Engineer: The target is a RING-type E3 ubiquitin transferase from Halteria grandinella.

Target sequence: MPECRFSLSAGKAKFGDLTCCICFEELRDEVMIRETPCQHIFHSECIMEWIKAKLPKPDCPYCREEFKSDSL

Starting minibinder: NNKRHLSKKEIARSLNRFVRFMRQDLREVKRMPRVSERDERRLTREFERRTREFLDSEGIADKYFDHFAELVLFTARSIWREIKARNQ

Co-folded model of the target and the binder:
């Protein structure tokens, strides 16, 4: 899952609620984010720390689906 | 306790409300100049209690406790590590 720069306008259209449930703060325009294969969005640093802490079987913080090893 | 089962969309909306419910609590932790192990134990119990309070108020089943509590505690522990690191 690649890191990208968050577009607030595109994000509102695609995701609706624009919060990072890892750090409990809003996703601001232009911050670095990642989108999971299950289509949930987080600050890039937040999801990377979550994945690291959850190895070897990291899951999505939002929906708790386990990530496949080849998607990391 | 026979709290209702939630659909995926209902869980997602509840998580978004939970983020807003706990946001100020976590911001207060960020303002702590120092954190002791006793502080961490006390605040962990408080965050667990607040998580149960939220779930009860939303009518959400206890089986979701680990999901919600792990999110807020993950963040709290990250903040505590940062506070300790800058005080070395």
């Amino acid at each position: 899952m690649p890191e990208c720069r968050f577009s607030l306008s595109a994000g509102k259209a695609k995701f609706g609620d624009l919060t990072c449930c890892i750090c409990f703060e809003e996703l601001r325009d232009e911050v670095m984010i990642r989108e999971t294969p299950c289509q949930h969005i987080f600050h890039s640093e937040c999801i990377m720390e979550w994945i690291k802490a959850k190895l070897p079987k990291p899951d999505c913080p939002y929906c708790r689906e386990e990530f496949k090893s080849d998607s990391l | 306790n026979n709290k209702r089962h939630l659909s995926k969309k209902e869980i997602a909306r509840s998580l978004n409300r939970f983020v807003r419910f706990m946001r100020q609590d976590l911001r207060e932790v960020k303002r702590m100049p120092r954190v002791s192990e006793r502080d961490e134990r006390r605040l962990t119990r408080e965050f667990e209690r607040r998580t149960r309070e939220f779930l009860d108020s939303e009518g959400i089943a206890d089986k979701y406790f680990d999901h919600f509590a792990e999110l807020v505690l993950f963040t709290a522990r990250s903040i505590w590590r940062e506070i300790k690191a800058r005080n070395q």

Analyst: All structures and binding effects here are computed, not measured.

Engineer: Weaker or stronger: the binder with L26F?

Analyst: Predicted weaker than the start. Leu26, on binder helix 1, rests against target Phe24. Phenylalanine keeps that contact, but its larger, rigid ring may fit less well.

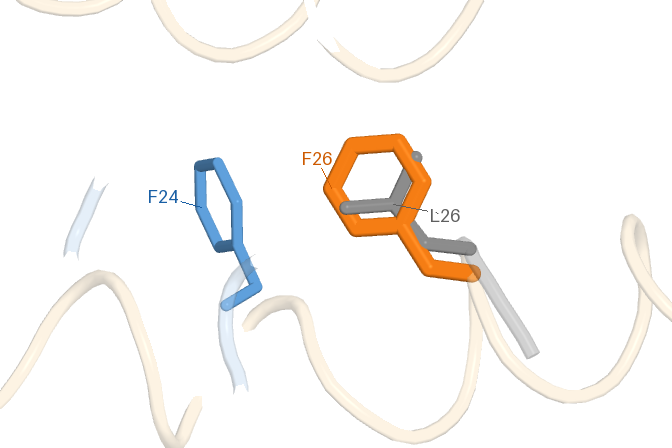
L26F beside target Phe24, with the old side chain gray, the new one orange and the target blue. These views use one predicted model apiece and draw its polar contacts as dashes; a bond that most other predictions lack is treated as absent in the text.

Engineer: Categorise V19W: affinity-enhancing, affinity-reducing or affinity-neutral.

Analyst: Strongly affinity-reducing, as modelled. Val19 on helix 1 lies against target Cys21 and Phe24. Tryptophan trades Cys21 for target Thr19 and hydrogen-bonds to the Phe24 backbone, while binder Arg23 loses its own bond there. The bulk probably displaces its neighbours.

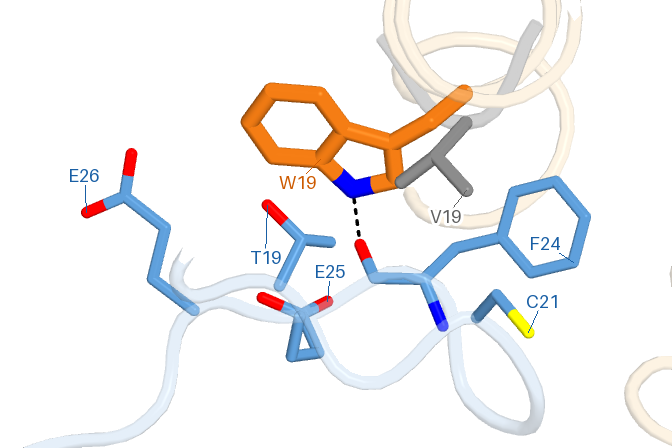
V19W with target Thr19, Cys21 and Phe24.

Engineer: Would N16H disrupt binding?

Analyst: Yes, predicted binding weakens. Binder Asn16 hydrogen-bonds to both Asp17 and Tyr62 of the target. Histidine reaches only Asp17, suggesting that the small amide links these loop residues better.

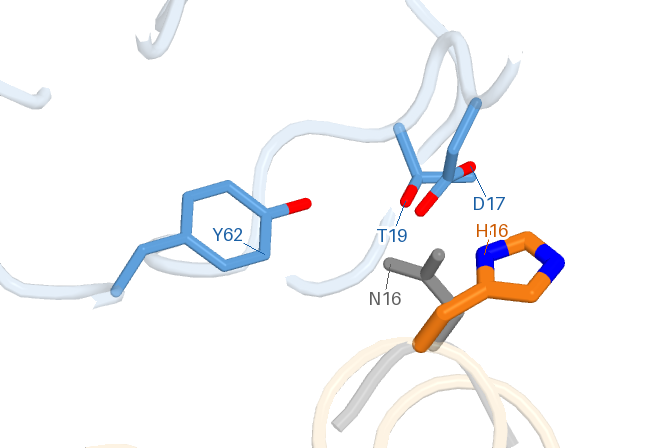
N16H with target Asp17, Thr19 and Tyr62.

Engineer: Do L15Y, F18W and L71Q together make a better or worse binder?

Analyst: A far worse one, by prediction. Binder Tyr15 adds contact with target Cys21, but position 18 lets go of target Phe24. On helix 3, Gln71 forms new hydrogen bonds, yet puts a polar amide against target Phe24, Trp50 and Pro61, which may prefer leucine. No single substitution can be blamed.

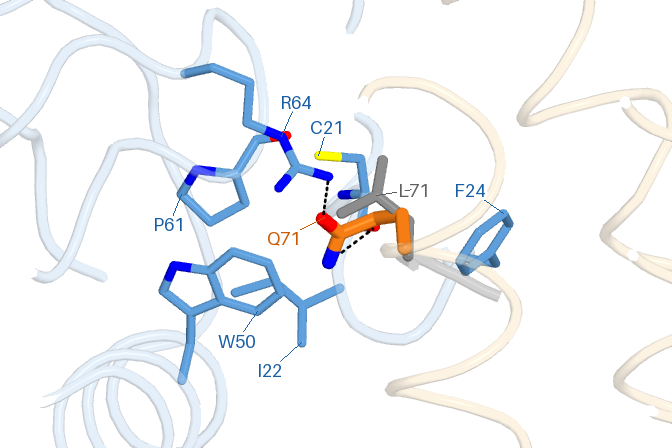
L71Q among target Cys21, Phe24, Trp50, Pro61 and Arg64.

Engineer: Hypothetically, would V19N make binding worse or better?

Analyst: Much worse, as computed. Asparagine keeps valine's contacts with target Cys21 and Phe24, but burying its amide is probably costly. Taken with V19W, this suggests a small, nonpolar site.

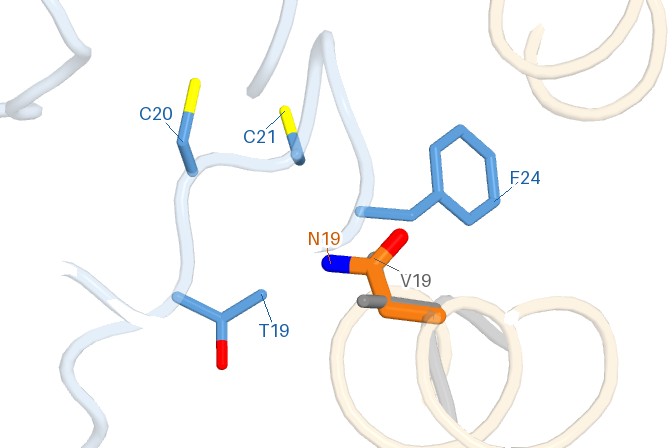
V19N with target Thr19, Cys21 and Phe24.

Engineer: Weaker or stronger with M22I?

Analyst: Predicted much weaker. Both side chains touch target Phe24, and binder Arg23 loses its salt bridge to target Glu26. Flexible methionine may fit better than branched isoleucine, though the contacts hardly explain so large a drop.

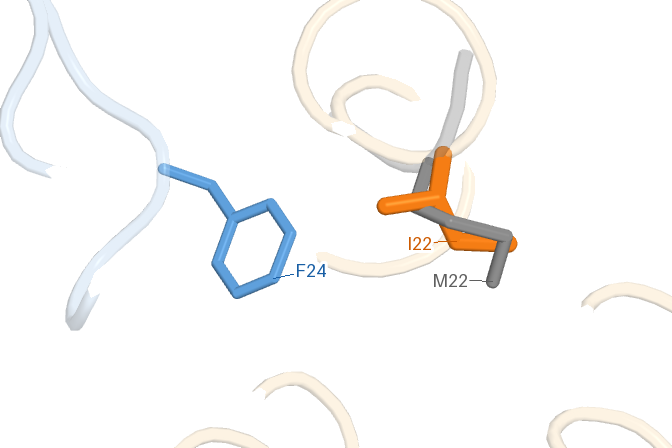
M22I beside target Phe24.

Engineer: How would you categorise the variant with L15F, E70D and T75S?

Analyst: Affinity-reducing, in the predictions. Binder Phe15 still meets target Tyr62, and binder Ser75 keeps the hydrogen bond to target Ile22's backbone. The shorter Asp70 on helix 3 retains salt bridges to target Lys54 and Arg64 but no longer reaches Trp50, one possible cause.

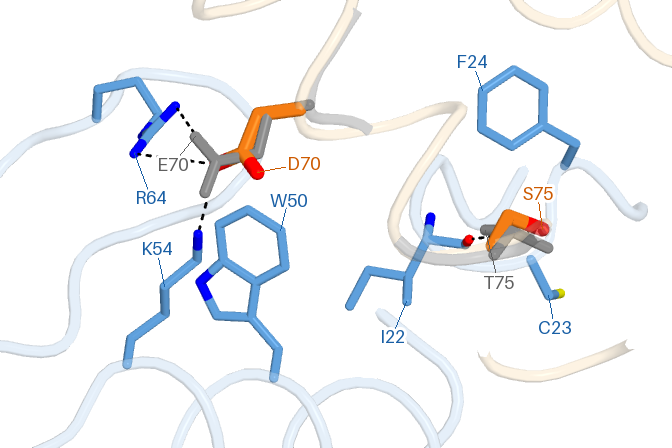
E70D and T75S with target Ile22, Trp50, Lys54 and Arg64.

Engineer: Would L26Q disrupt binding?

Analyst: Yes, severely, as modelled. Glutamine still touches target Phe24, but a polar amide is probably a poor replacement for leucine against that ring.

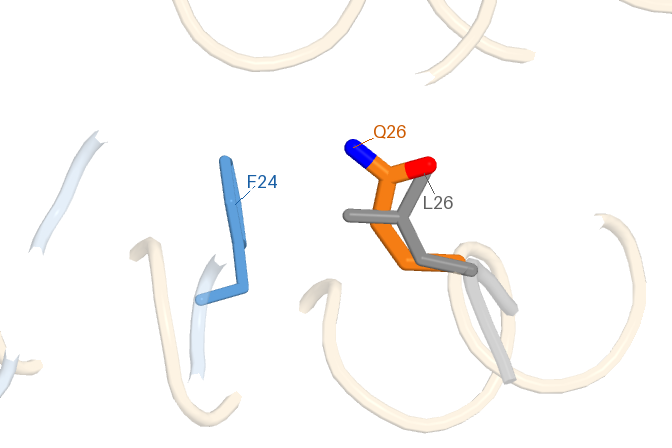
L26Q beside target Phe24.

Engineer: Is the binder better or worse with F18H, L26I and F74Y?

Analyst: Predicted worse. Binder Ile26 stays on target Phe24, while His18 leaves it. Phe74 on helix 3 spans target Ile22, Glu49, Trp50 and Ala53, whereas tyrosine keeps only Ile22 and Trp50. Reduced nonpolar packing is a plausible shared cause.

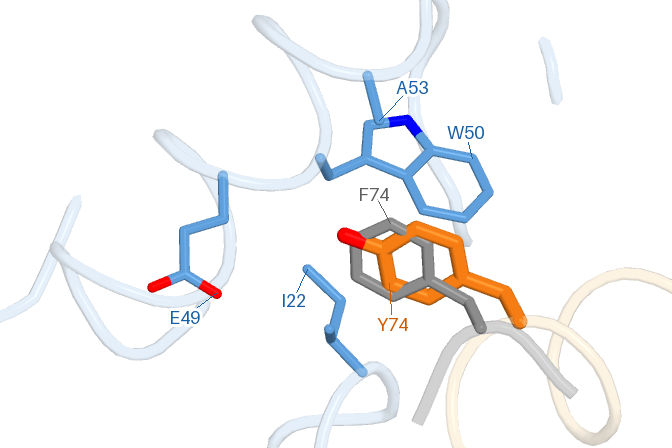
F74Y with target Ile22, Glu49, Trp50 and Ala53.

Engineer: Would R20L, R23L and R27H make binding worse or better?

Analyst: Far worse, by prediction. These helix 1 arginines pair with target Asp17, Glu26 and Glu25, respectively. The salt bridges all vanish, along with a hydrogen bond to target Phe24's backbone. This acidic loop appears to favor a positively charged partner.

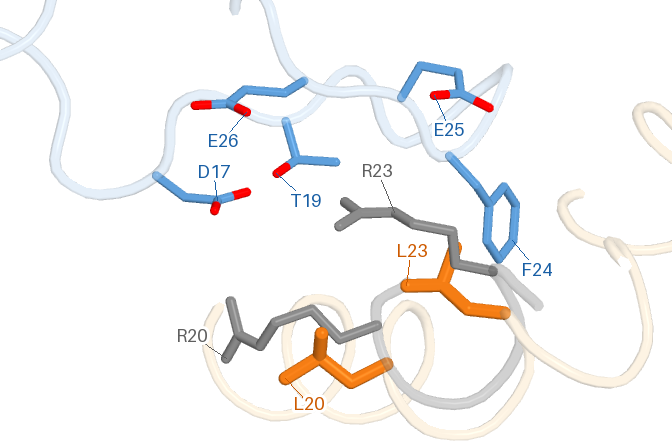
R23L and R20L with target Asp17, Phe24, Glu25 and Glu26.

Engineer: Weaker or stronger with L71V, V72A and T75D?

Analyst: Much weaker, as computed. Binder Val71 falls short of target Trp50 and Pro61, and Ala72 only grazes target Phe24. Binder Asp75 loses threonine's hydrogen bond to target Ile22 and brings charge to a largely nonpolar patch. Any of these could contribute.

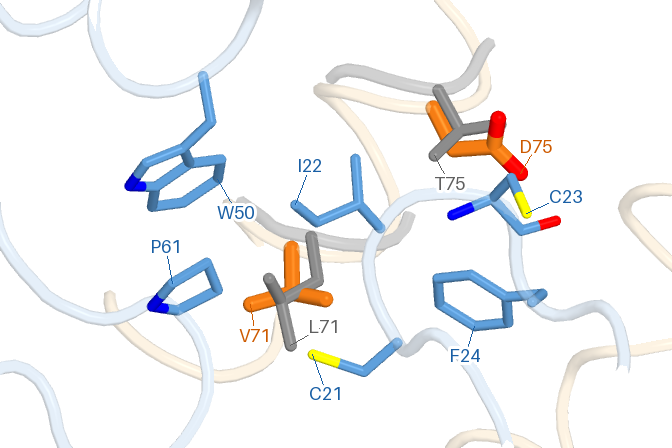
L71V and T75D with target Ile22, Phe24, Trp50 and Pro61.

Engineer: Categorise T75H: enhancing, reducing or neutral.

Analyst: Predicted affinity-enhancing. Binder Thr75 bonds to target Ile22's backbone and touches Cys23. Histidine bonds to the backbone of target Cys23 instead and lies across Ile22, Cys23 and Phe24. It probably helps by covering more of the loop while still making a hydrogen bond. This variant replaces the start as the best design so far.

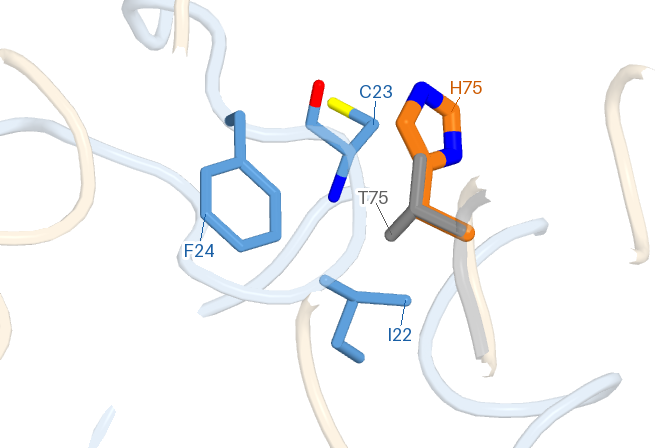
T75H with target Ile22, Cys23 and Phe24.

Engineer: Would adding I11Q, E28K and V72A disrupt binding?

Analyst: No, they enhance predicted binding, though the contacts don't explain why. Binder Gln11 and Lys28 make no lasting contact, and Ala72 largely withdraws from target Phe24. Binder Asn16 even loses its hydrogen bond to target Asp17, and Arg23 its salt bridge to target Glu26. All three substitutions join T75H in the best design so far.

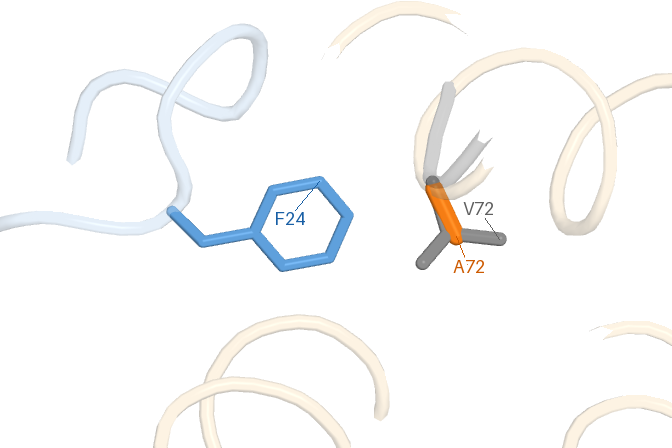
V72A beside target Phe24.

Engineer: Do A12D, N16F and F18D make that design better or worse?

Analyst: Far worse, with no reliable binding arrangement predicted. Beforehand, binder Ala12 and Asn16 hold target Tyr62, and binder Phe18 meets target Phe24. Adding negative charges near an acidic loop and removing a hydrogen-bonding amide could both hurt.

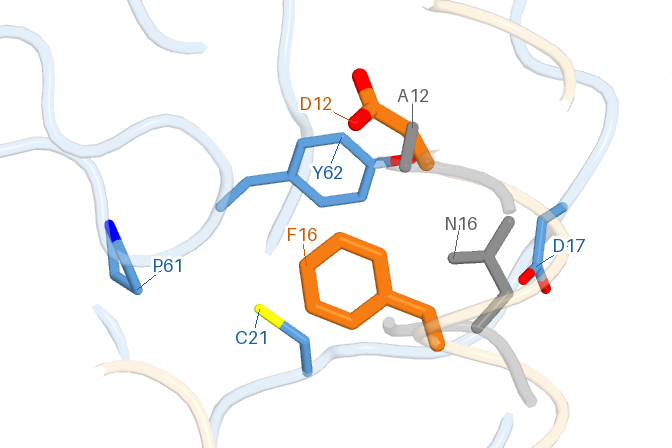
N16F and A12D with target Asp17, Cys21, Pro61 and Tyr62.

Engineer: Hypothetically, worse or better with R23Y, E70S and A72F?

Analyst: Predicted far worse, and the complex is too uncertain to assign new contacts. The variant removes the arginine that bonds to target Phe24's backbone and the glutamate that pairs with target Lys54 and Arg64. Binder Phe72 might also crowd the interface.

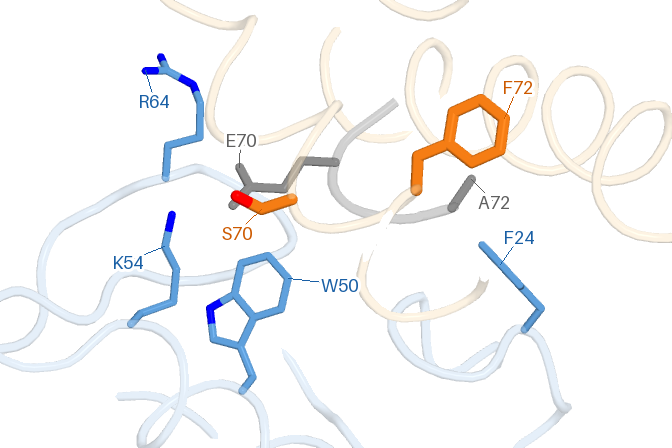
E70S and A72F with target Phe24, Trp50, Lys54 and Arg64.

Engineer: Weaker or stronger with A12P, N16T and E70H?

Analyst: Weaker, as modelled. Binder positions 12 and 16 both lose hydrogen bonds to target Tyr62, although Thr16 gains one to target Asp17. Binder His70 still touches target Trp50 and hydrogen-bonds to Lys54, but lacks glutamate's salt bridges. New ones elsewhere apparently do not compensate.

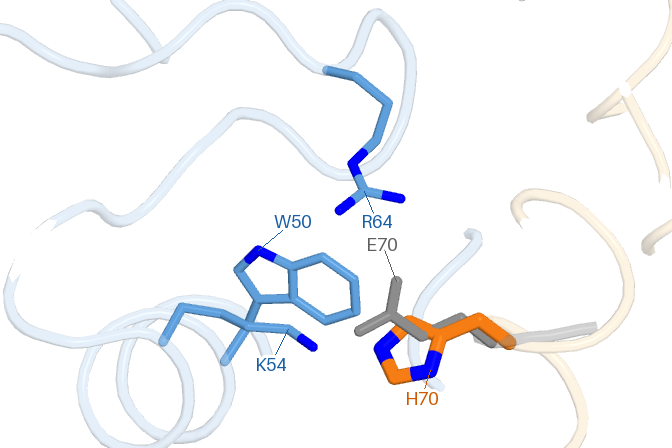
E70H with target Trp50, Lys54 and Arg64.

Engineer: Which category fits F74Q?

Analyst: Strongly affinity-reducing, by prediction. Of the ring's target partners, Ile22, Glu49, Trp50 and Ala53, glutamine keeps only Trp50. This patch seems to need a broad hydrophobic side chain.

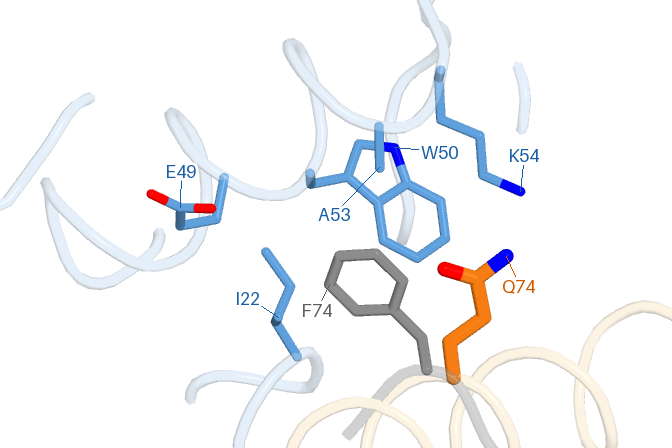
F74Q with target Ile22, Glu49, Trp50 and Ala53.

Engineer: Would L26F, T44S and H75R disrupt binding?

Analyst: No, predicted binding is about the same, so the best design so far stands. Binder Phe26 stays on target Phe24, and position 44 on helix 2 has no stable contact either way. Binder Arg75 loses target Ile22 but keeps the backbone bond to Cys23. L26F alone hurts the starting design, so other differences may offset it here.

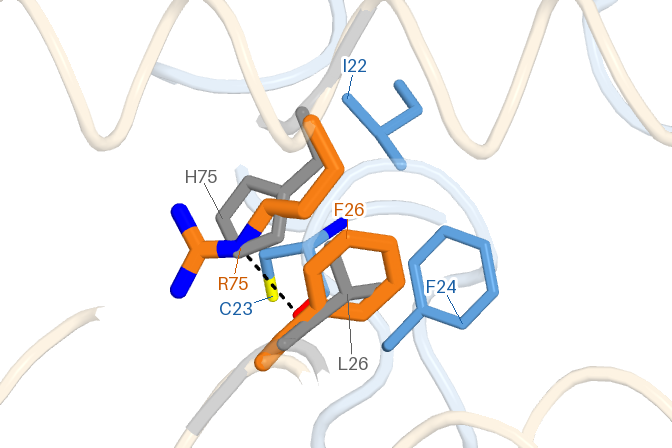
H75R and L26F with target Ile22, Cys23 and Phe24.

Engineer: Which design is best overall?

Analyst: The one carrying I11Q, E28K, V72A and T75H. It is predicted to bind far better than the start, with a confidently modelled interface.

Final sequence: NNKRHLSKKEQARSLNRFVRFMRQDLRKVKRMPRVSERDERRLTREFERRTREFLDSEGIADKYFDHFAELALFHARSIWREIKARNQ

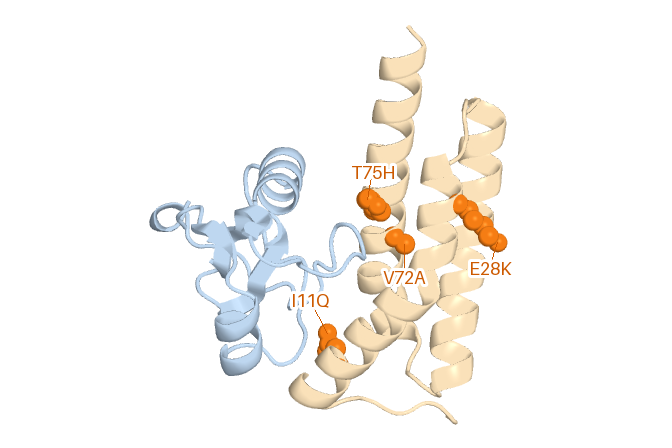
The final complex, with the target pale blue, the binder pale orange and the substituted side chains as orange spheres.

Engineer: What does this target want from a binder?

Analyst: The predictions favor a nonpolar cradle around target Phe24, built from binder Phe18, a small Val19, a flexible Met22 and Leu26. Binder Leu71 and Phe74 extend that surface to target Trp50. At binder position 75, they favor histidine, which both covers the target loop and bonds to its backbone.

Around this core, they favor binder Ala12, Leu15 and Asn16 against target Tyr62, arginines at 20, 23 and 27 along the acidic loop, and binder Glu70 facing target Lys54 and Arg64, though most of that evidence comes from combined substitutions. They argue against bulk at 19, isoleucine at 22, polar amides at 19, 26 or 74, and removing those arginines together.